Researcher: The target is a DUF6188 family protein from Rhodococcus fascians, possibly a single domain of it: MTGPLRALISRSVTAVDVGCTLVLRTSGGYEILVESTLSASGSETDELEGSRYEHASNPLNFVGRVIEQARVSDDGALRLMFNDGTTLVAPADPDYEAWTISGPGGAMVVSMPGGGLAIWD

The starting nanobody, numbered sequentially along its chain, is: QVQLVESGGGLVQSGDSLRLSCTASGRIFSILDIGWYRQAPGKRRELVADIDRDGDIVYADSVKGRFTISRDNTKDTVYLQMNSLKPEDTAVYYCNAFDYSEDKDYWGKGTQVTVSS

Here is the predicted structure of the unmutated complex.
Amino acid sequence: MTGPLRALISRSVTAVDVGCTLVLRTSGGYEILVESTLSASGSETDELEGSRYEHASNPLNFVGRVIEQARVSDDGALRLMFNDGTTLVAPADPDYEAWTISGPGGAMVVSMPGGGLAIWD
Amino acid sequence: QVQLVESGGGLVQSGDSLRLSCTASGRIFSILDIGWYRQAPGKRRELVADIDRDGDIVYADSVKGRFTISRDNTKDTVYLQMNSLKPEDTAVYYCNAFDYSEDKDYWGKGTQVTVSS
């Protein structure tokens, strides 16, 4: 495992920005950029009756959650497990950069095309 | 398939030490990340310590300097040495293994640690 990836553990998500890409910002000044397909799964915790916000399928519900574990699969997928049991998966892309973790001091992990990692720490 | 068996929990006094063990079976131990998590009543589970397949270690801030994780690949076992225990450490402690070949977490049944003041 890489140092910038391990540094995400115990950080809370402080902001989610949905534009051309998905950006999660965390305590400690980390940023997780997802440029490719994203999936999420986990248990529903929304108290709203008949809510259209499905917990596992709505990345905007991540603010306030704590990253309990962060891993990269052997095929290059970023896997984040949160303290509410939900998991966010950003697969590698065969043709494009898929996701990036940025942190203080120029720390960075980039998912390169094909699933390899470029690492600066 | 990975089976995890925790042991070493118990009732101790504040300031005491305990050593937890987690033995894995069913997969090649050296390719697993192994971690200790804990859950106190009414709280969500939290990471305590993790040792990955390359030997890199992470500790929760609340246990740094007091707890030590180690792995023995010849015995398929991960240990958590818990020193200077506090009542706040009272929880069920769970062993977790992540299997990179399946991209899957496995969990033990947990072992209770209770620290009285």

Modeller: All structures and outcomes here are computed rather than measured, so real binding may differ.

Researcher: What does F98W do in the binder's CDR3?

Modeller: Predicted binding is essentially unchanged. F98 rests against target R71, and the larger tryptophan also reaches V72 and S73. Among other shifts, though, binder D33 loses its salt bridge to R71, so gains and losses may cancel. The starting design remains the current lead.

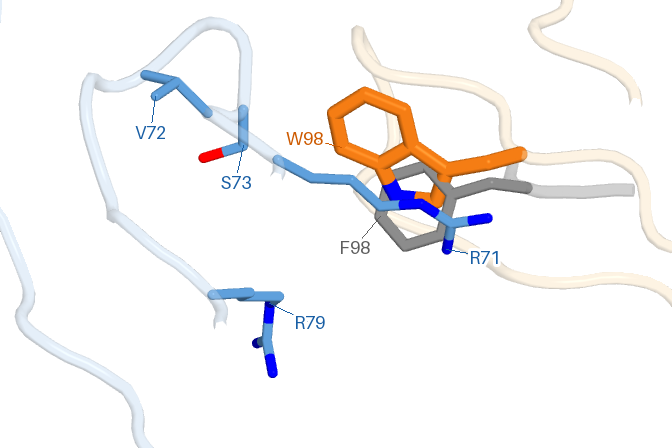
F98W beside target R71, V72, S73 and R79, with the old side chain in gray, the new one in orange and target residues in blue. The close-ups each come from a single predicted structure, whose polar contacts are dashed; the text follows the consensus of the predictions, so the two can differ.

Researcher: What about V58G in CDR2, with Y100P and D103E in CDR3?

Modeller: That variant comes out far behind in the prediction. Glycine gives up most of valine's packing against target R6 and I9, while proline trades tyrosine's packing against target D74 for S73 and a backbone hydrogen bond. E103 still puts a negative charge near target D75. The binder also shifts position, and no single replacement can be blamed.

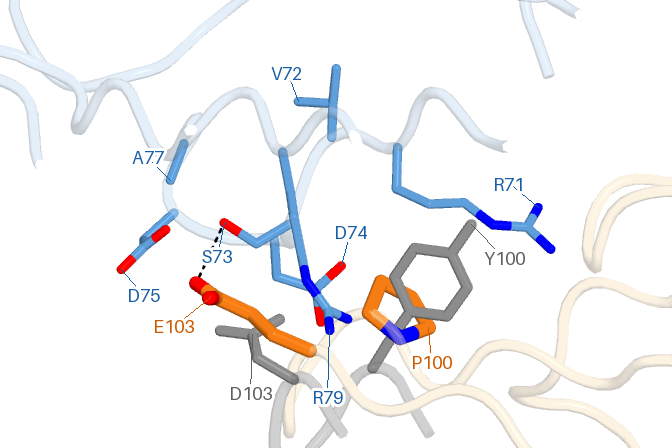
D103E and Y100P near target R71, S73, D74, D75 and R79.

Researcher: And D56S in CDR2 together with D105N in CDR3?

Modeller: Predicted binding is improved, and this becomes the current lead. S56 keeps the backbone hydrogen bond to target R6 and adds another hydrogen bond to it. N105 exchanges a salt bridge with target R71 for a hydrogen bond to Q69, which binder N96 now engages too. A neutral amide may suit that spot, though the replacements are not separated.

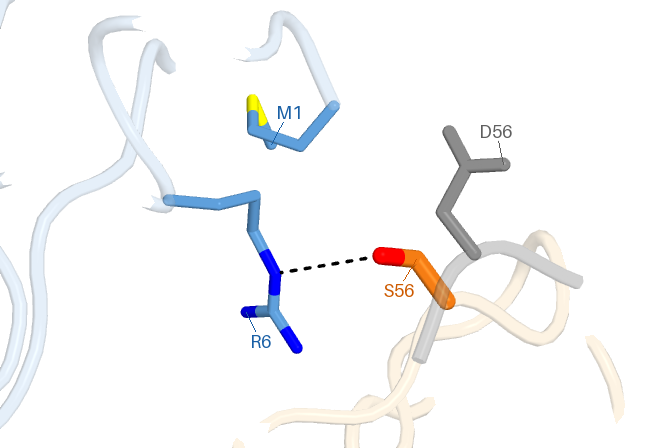
D56S beside target M1 and R6.

Researcher: Suppose CDR1 takes I31L and I34L, while S56D restores the aspartate.

Modeller: This ranks better and takes over as the current lead, keeping N105. Neither CDR1 position makes a lasting target contact, before or after. D56 retains the backbone hydrogen bond and now forms a salt bridge with target R6, although binder R53 loses its bridge to D74. The new charge pair could explain the gain, as could an indirect effect of the leucines.

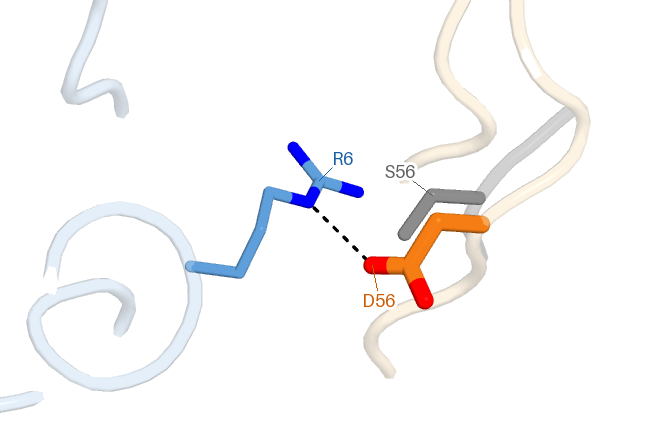
S56D next to target R6.

Researcher: How does D50V in CDR2 fare alongside F98L and Y100R?

Modeller: It ranks far worse, and the prediction cannot place the binder reliably. In the current lead, D50 pairs with target R6, while F98 and Y100 lie against R71. Removing an acid and both rings, and adding a positive charge near an arginine, plausibly hurts, but there are no trustworthy new contacts to inspect.

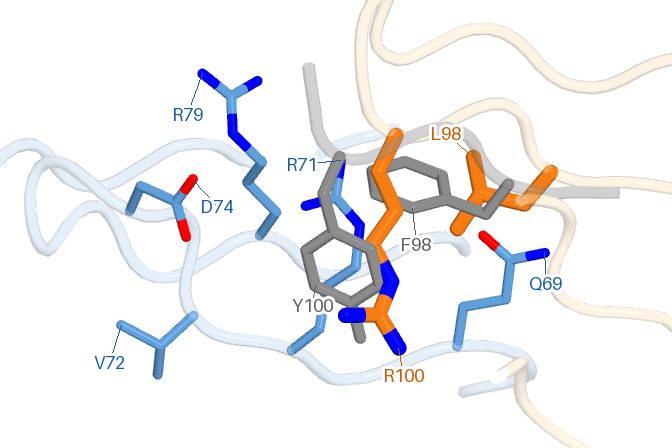
F98L and Y100R with target Q69, R71, V72, D74 and R79.

Researcher: What happens with R53G, D54Y and V58I, all in CDR2?

Modeller: The variant is expected to be a much weaker binder. Isoleucine keeps valine's contact with target I9 and adds R6. Position 53 loses only a marginal touch on target D74, and position 54 grazes M1 either way. These contacts hardly explain so large a drop; altered loop shape is one possibility.

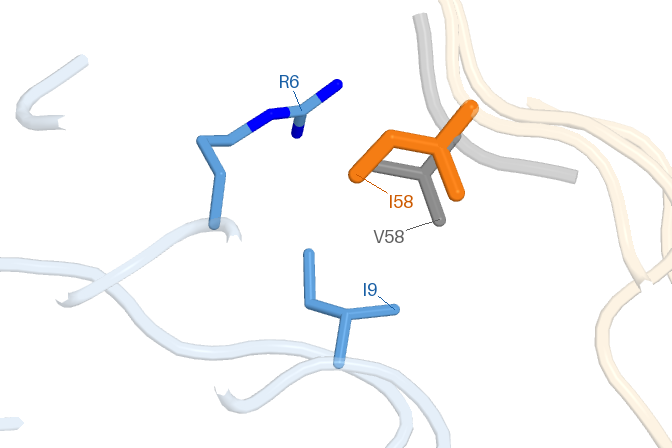
V58I beside target R6 and I9.

Researcher: And if R53G comes with D52T and I57N?

Modeller: Predicted binding is reduced. D52 lies against target R6 and forms a salt bridge with it, whereas neutral threonine contacts M1 instead. Binder D56 also loses its backbone hydrogen bond to R6. Positions 53 and 57 have little contact to lose, so a looser hold on R6 is a reasonable inference, though R53G may contribute.

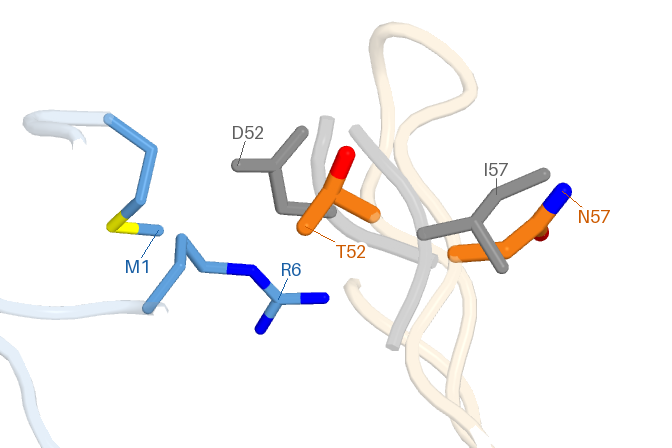
D52T and I57N near target M1 and R6.

Researcher: What does D56I do alone?

Modeller: It comes out behind in the prediction. Isoleucine preserves the backbone hydrogen bond and nestles against target R6, but cannot form the salt bridge. Hydrophobic contact appears to be a poor substitute for charge pairing here.

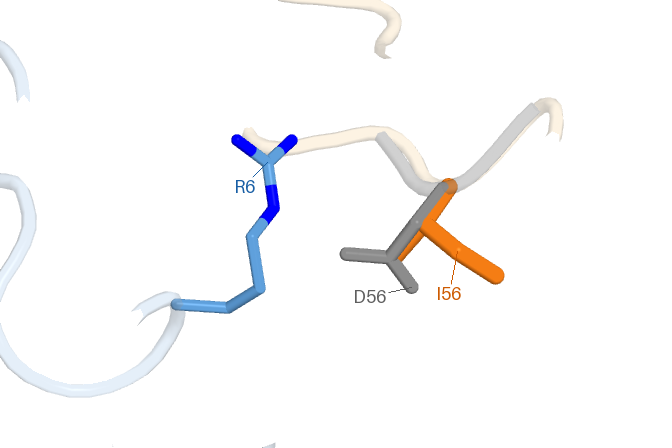
D56I beside target R6.

Researcher: What about D33Y in CDR1?

Modeller: That replacement is predicted to destabilize the complex severely. D33 both touches target R71 and pairs with its charge, while tyrosine finds no consistent contact. Binder D50 picks up a bridge to R71, but D52 loses packing against R6 and D103 its hydrogen bond to S73. Position 33 seems to need a small, acidic side chain.

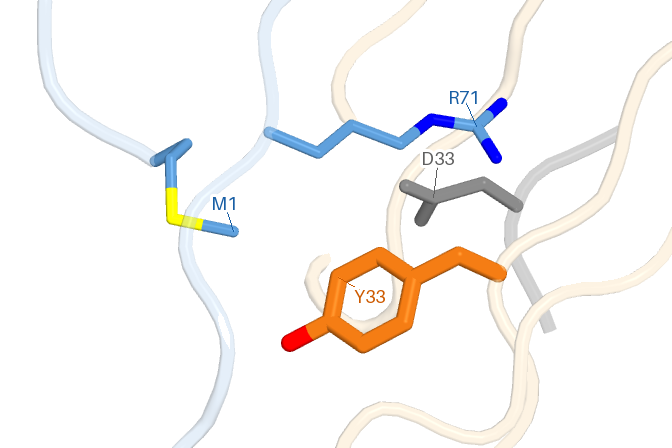
D33Y with target M1 and R71.

Researcher: How does I57M in CDR2 compare?

Modeller: It ranks about level, so the current lead stays. Both side chains only brush target R6, which probably leaves the interface indifferent to this hydrophobic exchange.

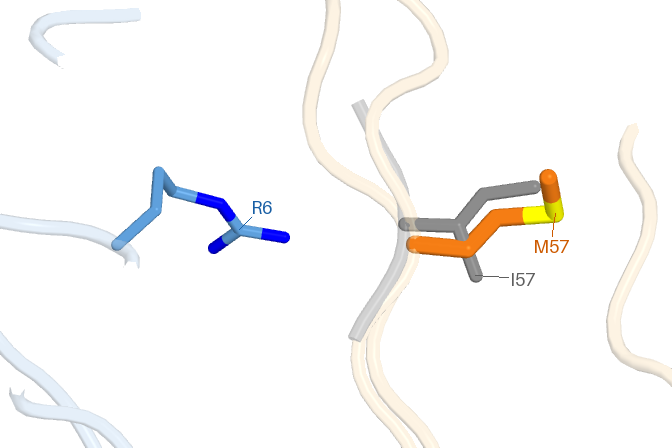
I57M near target R6.

Researcher: What if D56G and N105G are combined?

Modeller: Predicted binding is sharply reduced. Position 56 loses its salt bridge and backbone hydrogen bond to target R6, and position 105 its hydrogen bond to Q69. The binder settles differently, with framework L47 leaving target E68. Lost polar anchors and added flexibility could both matter, and either glycine could be responsible.

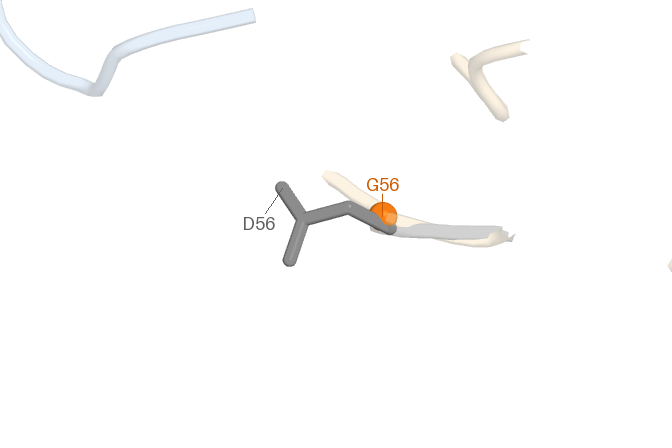
D56G, with the old binder laid onto the new pose and no target residue close enough to be drawn.

Researcher: What is the outcome for F98D?

Modeller: It falls far behind in the prediction. Aspartate forms salt bridges with target R71 and R79 and touches Q69, but the ring's packing against R71 disappears, as does binder D103's hydrogen bond to S73. Since tryptophan is tolerated here, a broad aromatic surface seems more valuable than charge. Salt bridges can fail to repay the cost of stripping water from an acid.

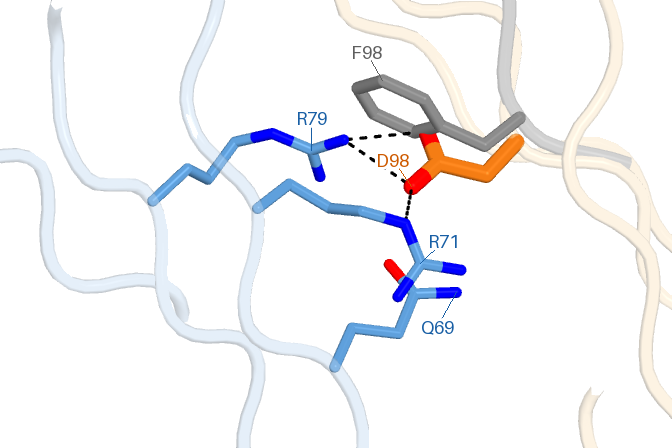
F98D among target Q69, R71 and R79.

Researcher: And R53F with D103G and N105S?

Modeller: Predicted binding is about unchanged, and the current lead stands. F53 drops arginine's faint contact with target D74, and S105 only skims Q69 and R71. G103 replaces aspartate's contacts with target S73 and R79 with a backbone hydrogen bond to R79. Possibly in compensation, binder D50 bridges to R71, and Y100 gains contact with V72 and a backbone hydrogen bond to D74.

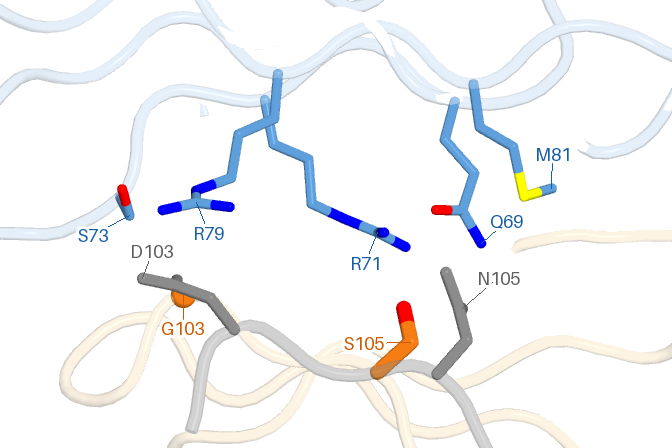
D103G and N105S with target Q69, R71, S73, R79 and M81.

Researcher: What does D103P do?

Modeller: It is expected to be a stronger binder and becomes the current lead. Proline gives up the hydrogen bond to target S73 but fits against both S73 and R79. It also removes a negative charge from the vicinity of target D75 and may stiffen CDR3. Binder D50 and Y100 gain the same contacts as in the glycine variant, so those alone probably do not explain the improvement.

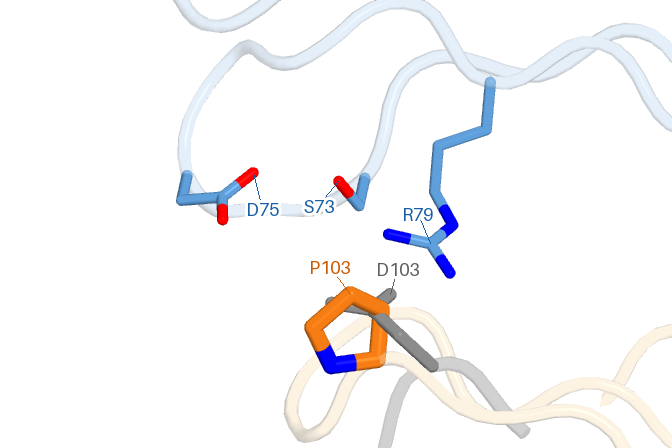
D103P beside target S73, D75 and R79.

Researcher: From there, what about D56E, I57T and P103D?

Modeller: The variant ranks worse. The longer glutamate keeps the backbone hydrogen bond to target R6 but misses the salt bridge, and position 57 stays peripheral. D103 regains its hydrogen bond to target S73, yet binder F98 loses contact with R79, Y100 with V72, and D50 its bridge to R71. Both loops appear to fit less well.

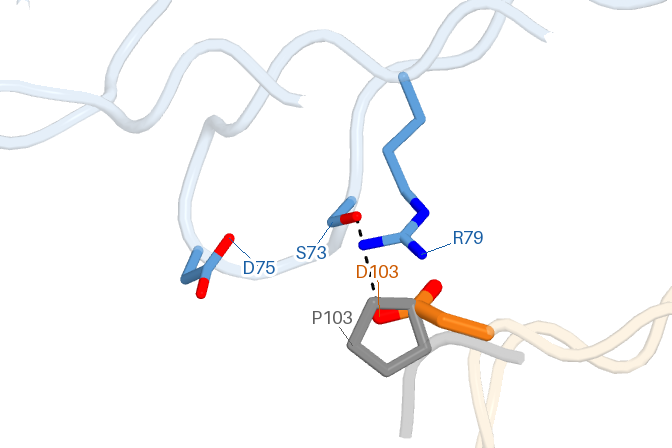
P103D near target S73, D75 and R79.

Researcher: And D56E with P103D, leaving I57 in place?

Modeller: Predicted binding is again reduced, so the drop does not require I57T. E56 still misses the bridge to target R6, and the same D50, F98 and Y100 contacts disappear, although D103 now forms a salt bridge with target R79. This fits the earlier preference for proline and leaves the cost of D56E uncertain.

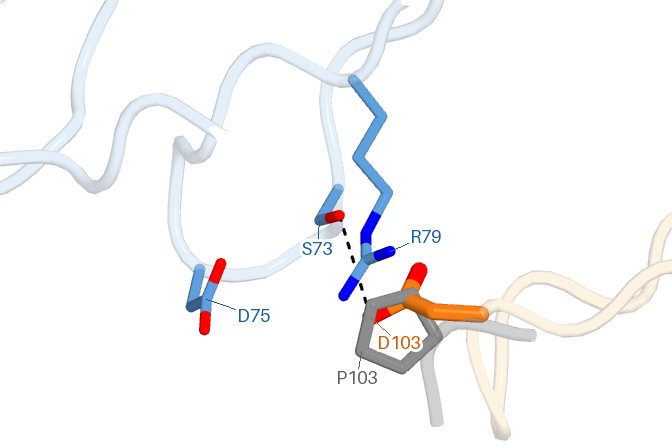
P103D with target S73, D75 and R79.

Researcher: How does S101W in CDR3 fare?

Modeller: It comes out behind in the prediction. Serine scarcely reaches target D74, while tryptophan lies against it. The added contact does not explain the decline, though a bulky ring might shield that acid from water without offering a charge partner.

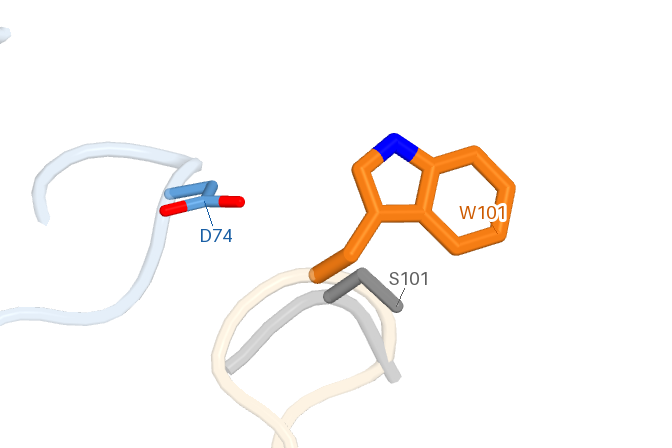
S101W beside target D74.

Researcher: Which design is best overall?

Modeller: The D103P variant, which ranks far better than the start and has a confidently predicted interface. It carries I31L, I34L, D103P and D105N, with position 56 back to aspartate. Its sequence is: QVQLVESGGGLVQSGDSLRLSCTASGRIFSLLDLGWYRQAPGKRRELVADIDRDGDIVYADSVKGRFTISRDNTKDTVYLQMNSLKPEDTAVYYCNAFDYSEPKNYWGKGTQVTVSS

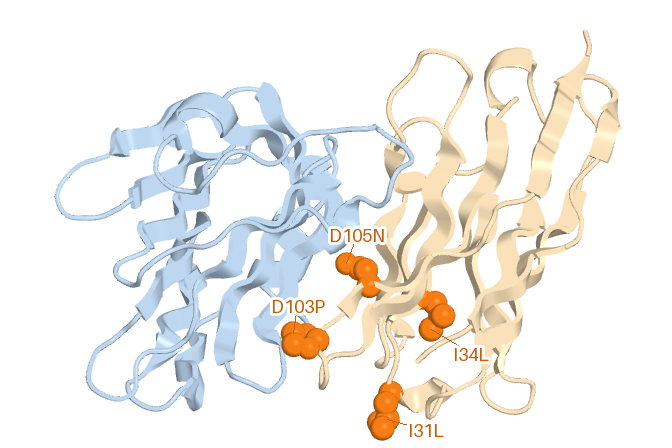
The final complex, with the target pale blue, the binder pale orange and side chains that differ from the start as orange spheres.

Researcher: What does this target want from a binder?

Modeller: The predictions favor short acids around target R6 and R71: binder D33 pairs with R71, D52 and D56 with R6, and D50 with both. The single replacements at 33 and 56 give the clearest support.

In CDR3, they favor an aromatic ring at 98 against target R71 and R79, and proline at 103 against S73 and R79. Y100 against target R71 and V72, and N105 bonding to Q69, look useful but are never varied alone. Binder V58 covers target I9, and framework Y37, L47 and W107 contact the patch around E68 and M81, though those framework positions are untested.

The predictions argue against exchanging the acids at 33 or 56 for bulky, uncharged side chains, putting an acid at 98, or adding tryptophan at 101. Extra contacts, even salt bridges, do not guarantee better predicted binding.